The binder covered a broad patch of a 4-amino-4-deoxychorismate lyase from an unclassified Dysgonomonas, running from an exposed strand and its neighbouring loops into a recess lined with charged and aromatic side chains. All structures and binding changes described here were computed from modelled interfaces, and none was measured.

Target sequence: MNQPLFIETIKVKDGVFYNLPLHIARLKRTAIHFFGVAPSLELSQSMIPEALRIGIVKCRVTYSSQIISVEFEPYVFRHLSSLTLVEDNDIDYTYKAVNRSSLNSLYSRKEDGDDILIVKNGLVTDTSYANVVFENANGLYTPKSYLLGGIKRQFLLQNGIINELVINHEDIRLFSKVYLINAMIDLEDAICVSVSALRTL

Starting sequence of the 84-residue minibinder: MEFRGVRVGNKLRAYRPDPDHDGAYIPVYEREVDDPDELRDTDRRNDRLFRRARRNGREPTAAEFEALGIVPFDPRDYDRRDDY

Predicted structure:
Amino acid sequence: MNQPLFIETIKVKDGVFYNLPLHIARLKRTAIHFFGVAPSLELSQSMIPEALRIGIVKCRVTYSSQIISVEFEPYVFRHLSSLTLVEDNDIDYTYKAVNRSSLNSLYSRKEDGDDILIVKNGLVTDTSYANVVFENANGLYTPKSYLLGGIKRQFLLQNGIINELVINHEDIRLFSKVYLINAMIDLEDAICVSVSALRTL
Amino acid sequence: MEFRGVRVGNKLRAYRPDPDHDGAYIPVYEREVDDPDELRDTDRRNDRLFRRARRNGREPTAAEFEALGIVPFDPRDYDRRDDY
């Protein structure tokens, strides 16, 4: 019996599923890794509650070797005005597990900040729920040392919109802004903070 | 209609549009129901509440939500961490 559960969080906008091939590919990689088999994921507009066929909606797929549930809810943006740098050299969130205990433990260290920015072995990684993109005069850069291979991160890299860079915690000062991205958050949504709003402990 | 009522797992929520992010929402009412039978009953009653309000060209009222145990929710308590 499959004990570990995993999630795909898929953007729906006005009844349309976004980046579905990338989500299916990640689902298959995760399921094959843990269970040796992957379930089929079939999503259609008719599965979306009628009240949620307009606007931005989060589709949460919970799975193991089987699809466990598909749930829809209106998407809620997080207010973000600061990030607290926290270090954890042992953190591992390679797969998007339902069990987030390690991330939740680090999140409790945000103090006055709105979220954390995790540093692993001196290198910048992710926040509690997003990959990050740093901006300077030369362009947009995402840490090569990410924790979770986010779908938006993959999409933006594949389309040449952002570039990978090794970014240690001292390099942060070389940028002006940091954006949060995930399956639900585009760069254009401007969920970002000035680098000056990052807090070190 | 400004509010949208949605069941998410064992929670019944009402959302309103986010003025800062077109197409997005803010949760404003919630009830968490652990008992599956009570959840189904409350969900059905909540659906009827929204249908009735829609037929009458209005929003559900705070009193109507409270009659179902659906109470104001502080959006700062919303946990977005499973979005990742």

Each design was made from the best design so far, initially this starting sequence, and compared with it.

The first design carried R4Q/R80L. The binder's Arg4 had hydrogen-bonded to the backbone of target Ala51 and Ile54, while its Arg80 only grazed target Arg78. This binder was predicted to underperform the starting one. Neither new side chain made more than glancing contact, and the salt bridge from binder Arg13 to target Glu73 disappeared. Glutamine may have been too short to keep the hydrogen bonds, though either mutation could have been responsible.

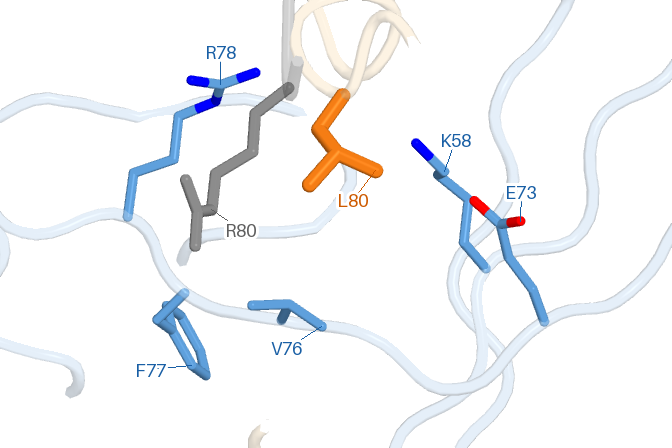
R80L near target Lys58 and Arg78, with the old side chain in gray, the new one in orange and target residues in blue. Here and below, any dashes link polar atoms that lie close in one sampled model; the text counts only contacts that most of the models share.

D83E lengthened an acid in the binder's tail that had hydrogen-bonded to target Tyr75 and packed against Tyr75 and Tyr129. It was a predicted loss for binding. Glu83 kept those contacts, added packing on target Thr9, Asn182 and Met184, and formed a salt bridge with Arg78, so the contacts did not explain the result.

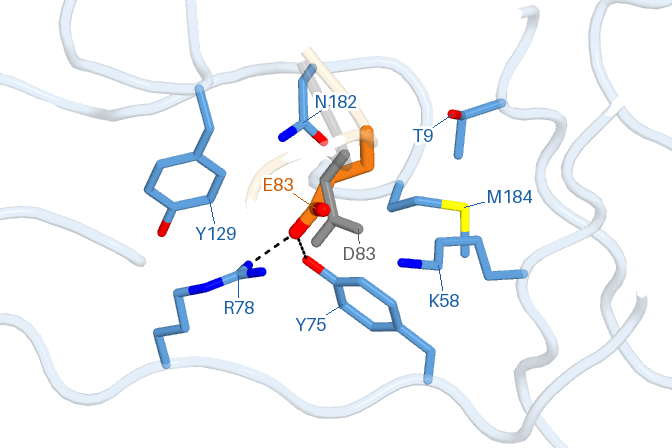
D83E among target Thr9, Tyr75, Arg78, Tyr129, Asn182 and Met184.

Next came R80K, at the binder arginine that brushed target Arg78. The computed outcome was a decline. Lysine kept the charge and the faint contact, but the binder's Arg13 again lost target Glu73, hinting at a shift elsewhere in the interface.

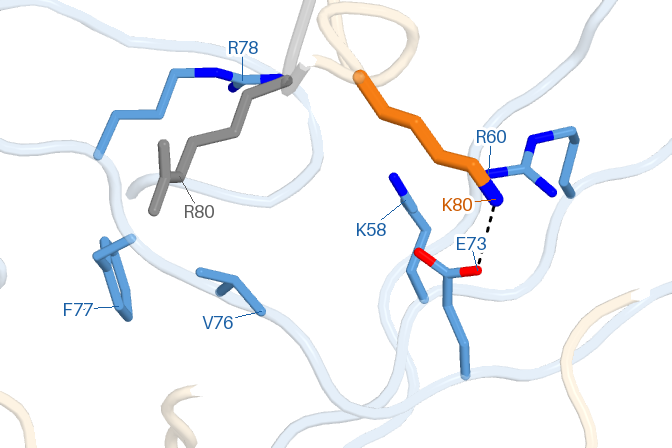
R80K near target Lys58, Arg60 and Arg78.

R7M/Y15W replaced the binder's Arg7, which scarcely reached target Phe72, and Tyr15, which rested on target Pro74 and Val76. The prediction was a severe impairment. No reliable bound arrangement emerged. Tryptophan may have been too bulky for that surface, but its effect could not be separated from the methionine's.

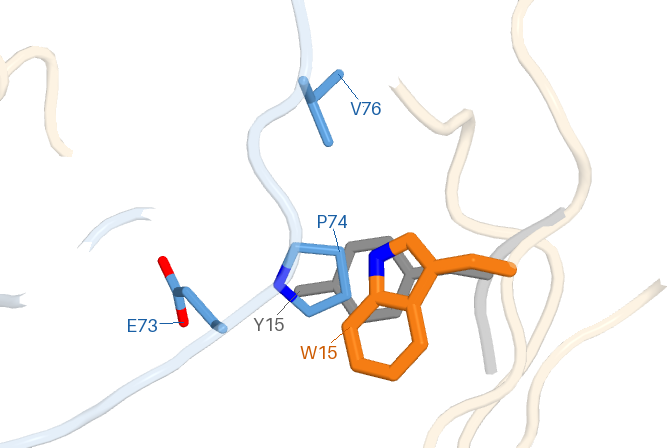
Y15W beside target Glu73, Pro74 and Val76.

Y25H/Y84F changed two binder tyrosines. Tyr25 had packed on target Pro74 and paired backbones with Tyr75, while Tyr84 sat among target Tyr93, Leu103, Tyr129 and Leu148, hydrogen-bonding to Asp126. Predicted binding improved, and both mutations were carried forward. His25 kept the old contacts and added hydrogen bonds to the backbone of target Ile56 and Tyr75. Phe84 stayed in the pocket without the bond to Asp126. The histidine's polar ring may have outweighed that loss, although neither mutation was tried alone.

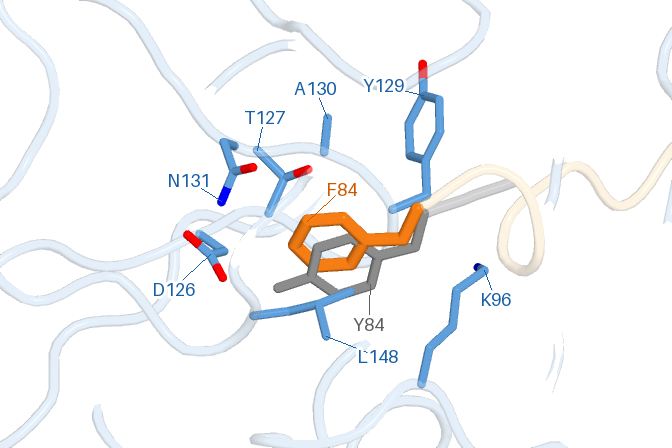
Y84F among target Asp126, Tyr129, Ala130, Asn131 and Leu148.

R45A/F84Y removed a binder helix arginine with no lasting target contact and returned the hydroxyl to the ring lying against target Asp126. This binder was predicted to outbind the best design so far and took its place. Tyr84 regained the Asp126 hydrogen bond and paired backbones with target Tyr129, while binder Asp83 gained a hydrogen bond to target Asn182. His25 lost its bond to target Ile56. A hydroxyl suits a pocket containing an acid, but Ala45, also without steady contact, may have contributed indirectly.

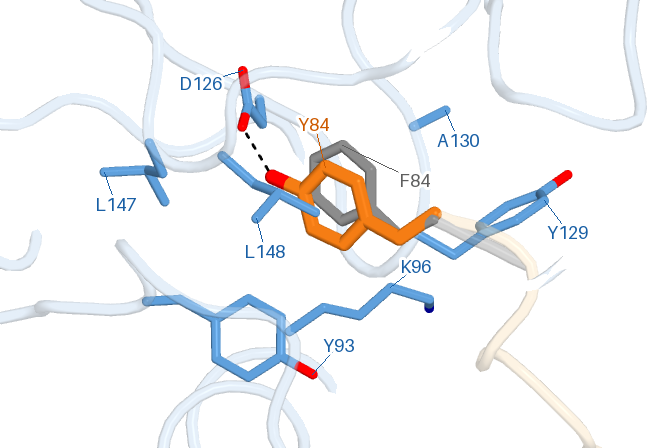
F84Y among target Tyr93, Asp126, Tyr129, Ala130 and Leu148.

Y15H shrank a binder ring that by then hydrogen-bonded to target Glu73 as well as packing on Pro74 and Val76. It was a large predicted loss for binding. His15 retained only Pro74, and binder Arg4, Val6 and Arg13 lost contacts with target Ile54, Leu52 and Glu73, respectively. Tyrosine's size and shape probably helped seat the whole sheet.

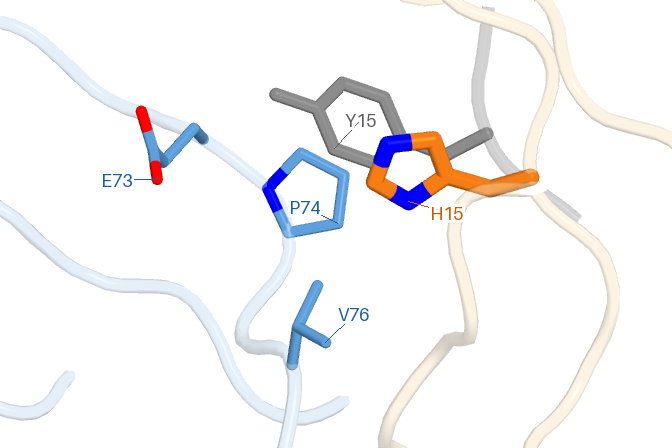
Y15H beside target Glu73, Pro74 and Val76.

R4M replaced the binder arginine that hydrogen-bonded to the backbone of target Ile54. The modelled outcome was an improvement, making this the best design so far. Met4 packed on target Leu52 and Pro74, although binder Tyr15 slipped off target Val76. A flexible nonpolar chain apparently suited this hydrophobic patch better than a charged one, and offered packing that the earlier glutamine had not.

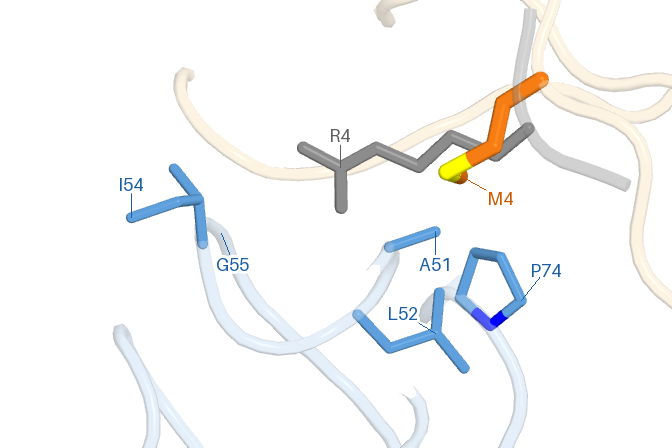
R4M near target Ala51, Leu52, Ile54 and Pro74.

A24Y enlarged a small binder loop residue lying against target Phe77. The model pointed to an impairment. Tyr24 reached target Ile56 and Tyr75 as well, and binder Gly9 gained a backbone hydrogen bond to target Glu71, but Met4 came away from target Pro74. Accommodating the ring may have displaced useful packing nearby.

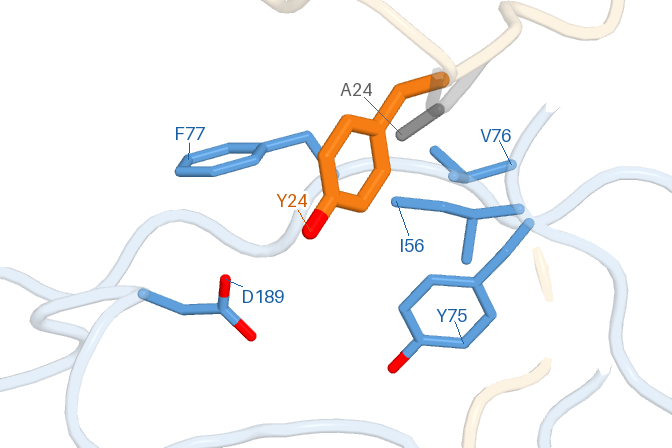
A24Y against target Ile56, Tyr75 and Phe77.

D79N/Y84S altered the binder's Asp79, which had no persistent target contact, and Tyr84, which filled the pocket around target Asp126. Computed binding was impaired. Asn79 hydrogen-bonded to target Arg78, but Ser84 made only passing contacts, and binder Arg81 lost its hold on target Arg100, Tyr107 and Tyr129. Emptying the aromatic pocket was the likelier cause, though the pairing left this uncertain.

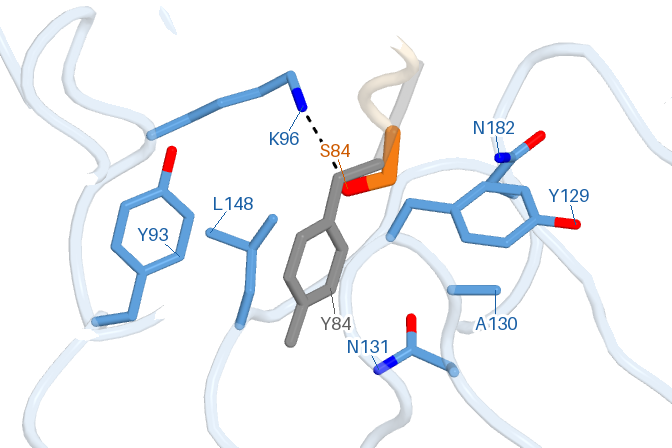
Y84S among target Tyr93, Lys96, Tyr129, Leu148 and Asn182.

R80Y replaced a binder arginine that now made a backbone hydrogen bond to target Arg78 and lay near the like charge of Arg60. This binder was predicted to match the best design so far, which was retained. Tyr80 packed on target Arg78 and Tyr129, while binder Arg81 lost target Tyr107 and binder Asp83 lost target Met184. New packing and reduced repulsion may have roughly offset those losses.

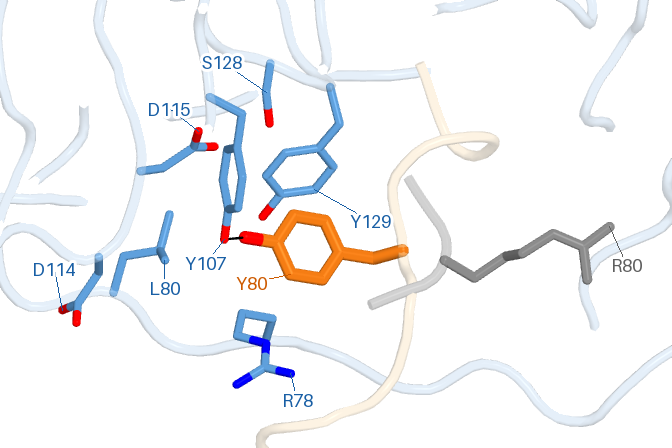
R80Y near target Arg78, Tyr107 and Tyr129.

P27V/D83N changed the binder's Pro27, which packed on target Val76, and Asp83, which now formed a salt bridge with target Lys58 alongside its bond to Tyr75. The pair was a predicted loss for binding. Both replacements barely met the target, and the bridge from binder Arg13 to target Glu73 broke. An amide cannot form aspartate's salt bridge, a plausible cost, though the valine could also have mattered.

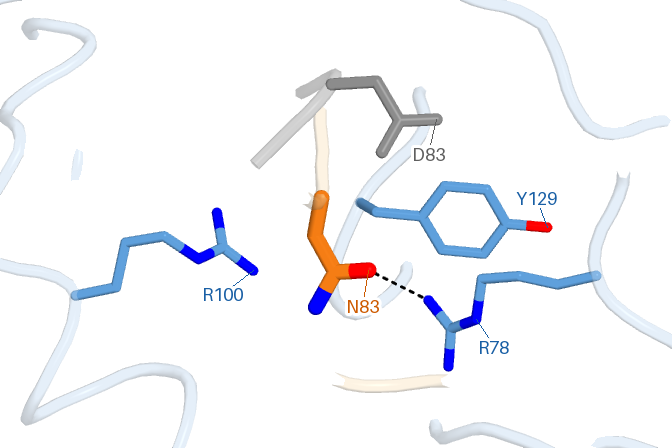
D83N near target Arg78, Arg100 and Tyr129, with the old binder laid onto the new pose.

D79E lengthened the binder acid that had no steady partner. The computed outcome was essentially no change, and the mutation was not kept. Glu79 merely brushed target Tyr107, while binder Asp83 exchanged its bridge to target Lys58 for contacts with Thr9 and Asn182. Position 79 seemed peripheral enough to accept either acid.

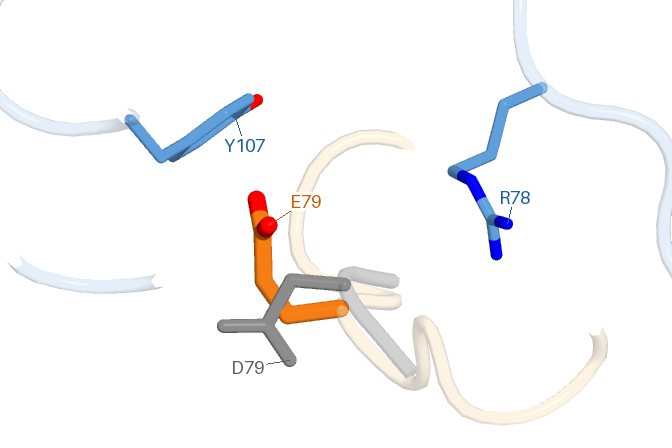
D79E near target Arg78 and Tyr107.

Y15Q/H25F changed two binder residues that packed on target Pro74, with His25 also pairing backbones with Tyr75. A steep impairment was predicted. The model found no convincing placement for this binder. Losing Tyr15 fitted the earlier results there, but Phe25 might have shared the blame.

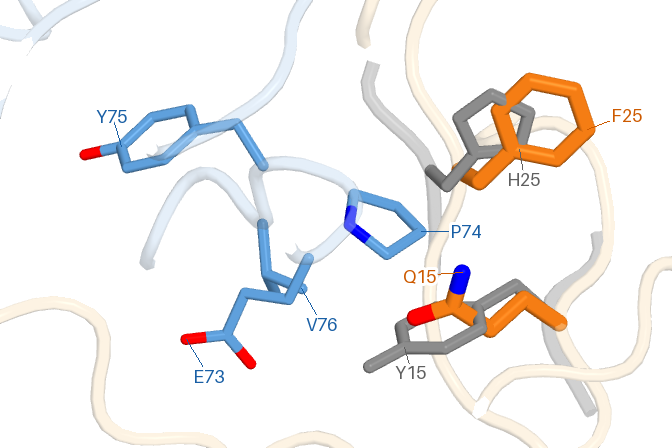
Y15Q/H25F beside target Glu73, Pro74, Tyr75 and Val76, with the variant laid onto the earlier design's pose.

D83K reversed the charge of the binder residue bridged to target Lys58 and packed among Tyr75, Tyr129, Asn182 and Met184. Predicted binding was heavily impaired. Lys83 made only fleeting contacts, and its neighbours Arg81 and Asp82 lost their packing and their bond to target Thr9, respectively. Repulsion from the target's lysines and arginines probably unsettled the tail. Since glutamate had also fared worse, both charge and length appeared to matter.

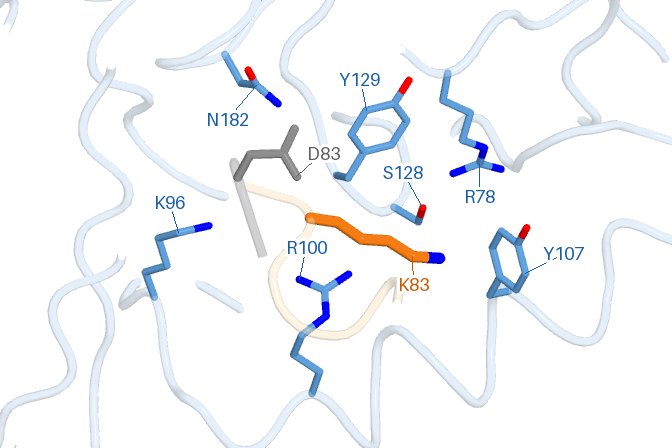
D83K near target Arg78, Lys96, Arg100 and Tyr129.

G9H/Y15I replaced the binder's Gly9, which hardly touched target Glu71, and Tyr15 on target Pro74. This binder was predicted to fall far short of the best design so far. His9 hydrogen-bonded to Glu71 and Ile15 still met Pro74, but binder Met4 lost both target Leu52 and Pro74. Hydrophobicity alone seemed a poor substitute for Tyr15, although replacing a flexible loop glycine could also have hurt.

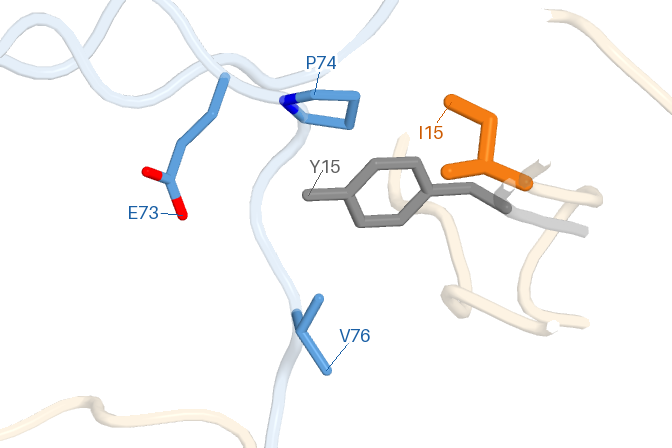
Y15I beside target Glu73, Pro74 and Val76.

D18T/D22L removed two acids from a binder loop, where Asp18 skimmed target Phe77 and Asp22 skimmed Ile56. The pair was a major predicted loss for binding. No dependable complex was modelled. Such faint original contacts could not explain this, but aspartates often stabilize turns, and these may have shaped the loop.

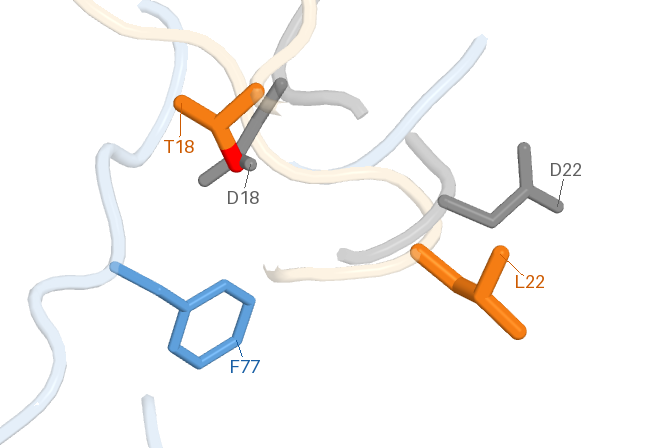
D18T/D22L near target Phe77.

R80Y/R81Q replaced the binder's Arg80, beside target Arg60 and Arg78, and Arg81, which packed on target Tyr107 and Tyr129 and made a backbone hydrogen bond to Arg100. The predicted outcome was little change, and neither mutation was kept. Tyr80 lay on target Val76, Phe77 and Arg78, while Gln81 kept the backbone bond and added a hydrogen bond and packing with Arg100. As R80Y alone had also been neutral, glutamine appeared to be tolerated, trading aromatic neighbours for a polar partner.

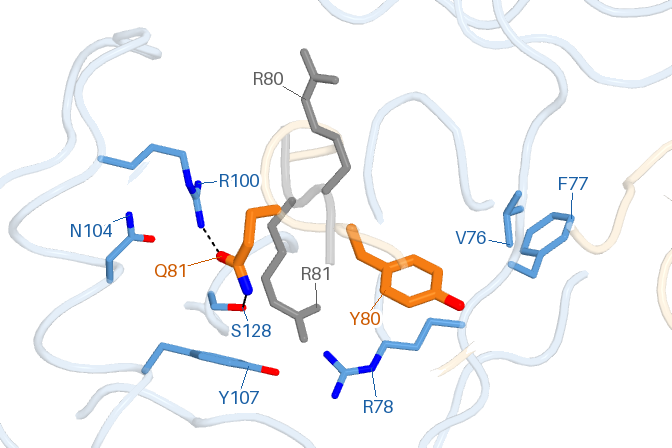
R80Y/R81Q near target Val76, Phe77, Arg78, Arg100 and Tyr107.

The best design overall carried R4M/Y25H/R45A, with Tyr84 restored. It had a confidently modelled interface and was predicted to bind far better than the start.

Final sequence: MEFMGVRVGNKLRAYRPDPDHDGAHIPVYEREVDDPDELRDTDRANDRLFRRARRNGREPTAAEFEALGIVPFDPRDYDRRDDY

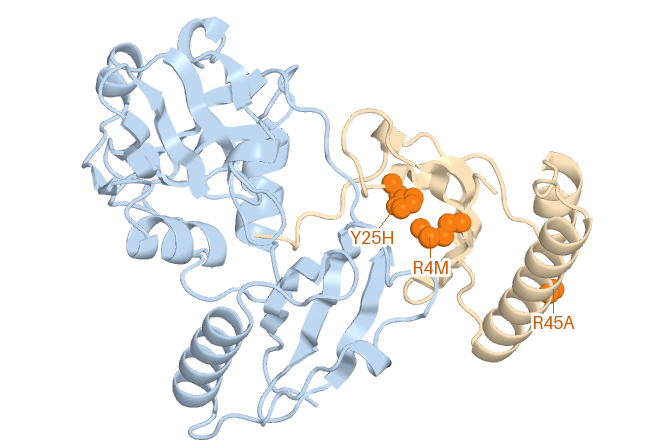
The final complex, with the target in pale blue, the binder in pale orange and side chains that differ from the start as orange spheres.

The predictions favored a binder holding two regions of this target. At the hydrophobic patch of target Leu52 and Pro74, they favored nonpolar Met4 beside Val6, with Arg13 bridging to target Glu73. Tyrosine was preferred at binder position 15, since every design replacing it fared far worse, though only histidine was tested alone. A small residue suited position 24, and His25 paired backbones with target Tyr75, although its benefit, like that of Ala45, was never isolated.

In the recess, the predictions favored short acids at binder positions 82 and 83, facing target Lys58 and Arg60, followed by tyrosine filling the pocket and hydrogen-bonding to Asp126. Asp82 was never varied, so its case rested on contacts alone. Binder positions 79 to 81 accepted some changes without gain, though lysine at 80 was disfavored. The predictions argued against a longer or positive side chain at 83, bulk at 24, a small residue at 84 and removing Asp18 and Asp22 together. Added contacts were no guarantee of better predicted binding, particularly when existing ones loosened elsewhere.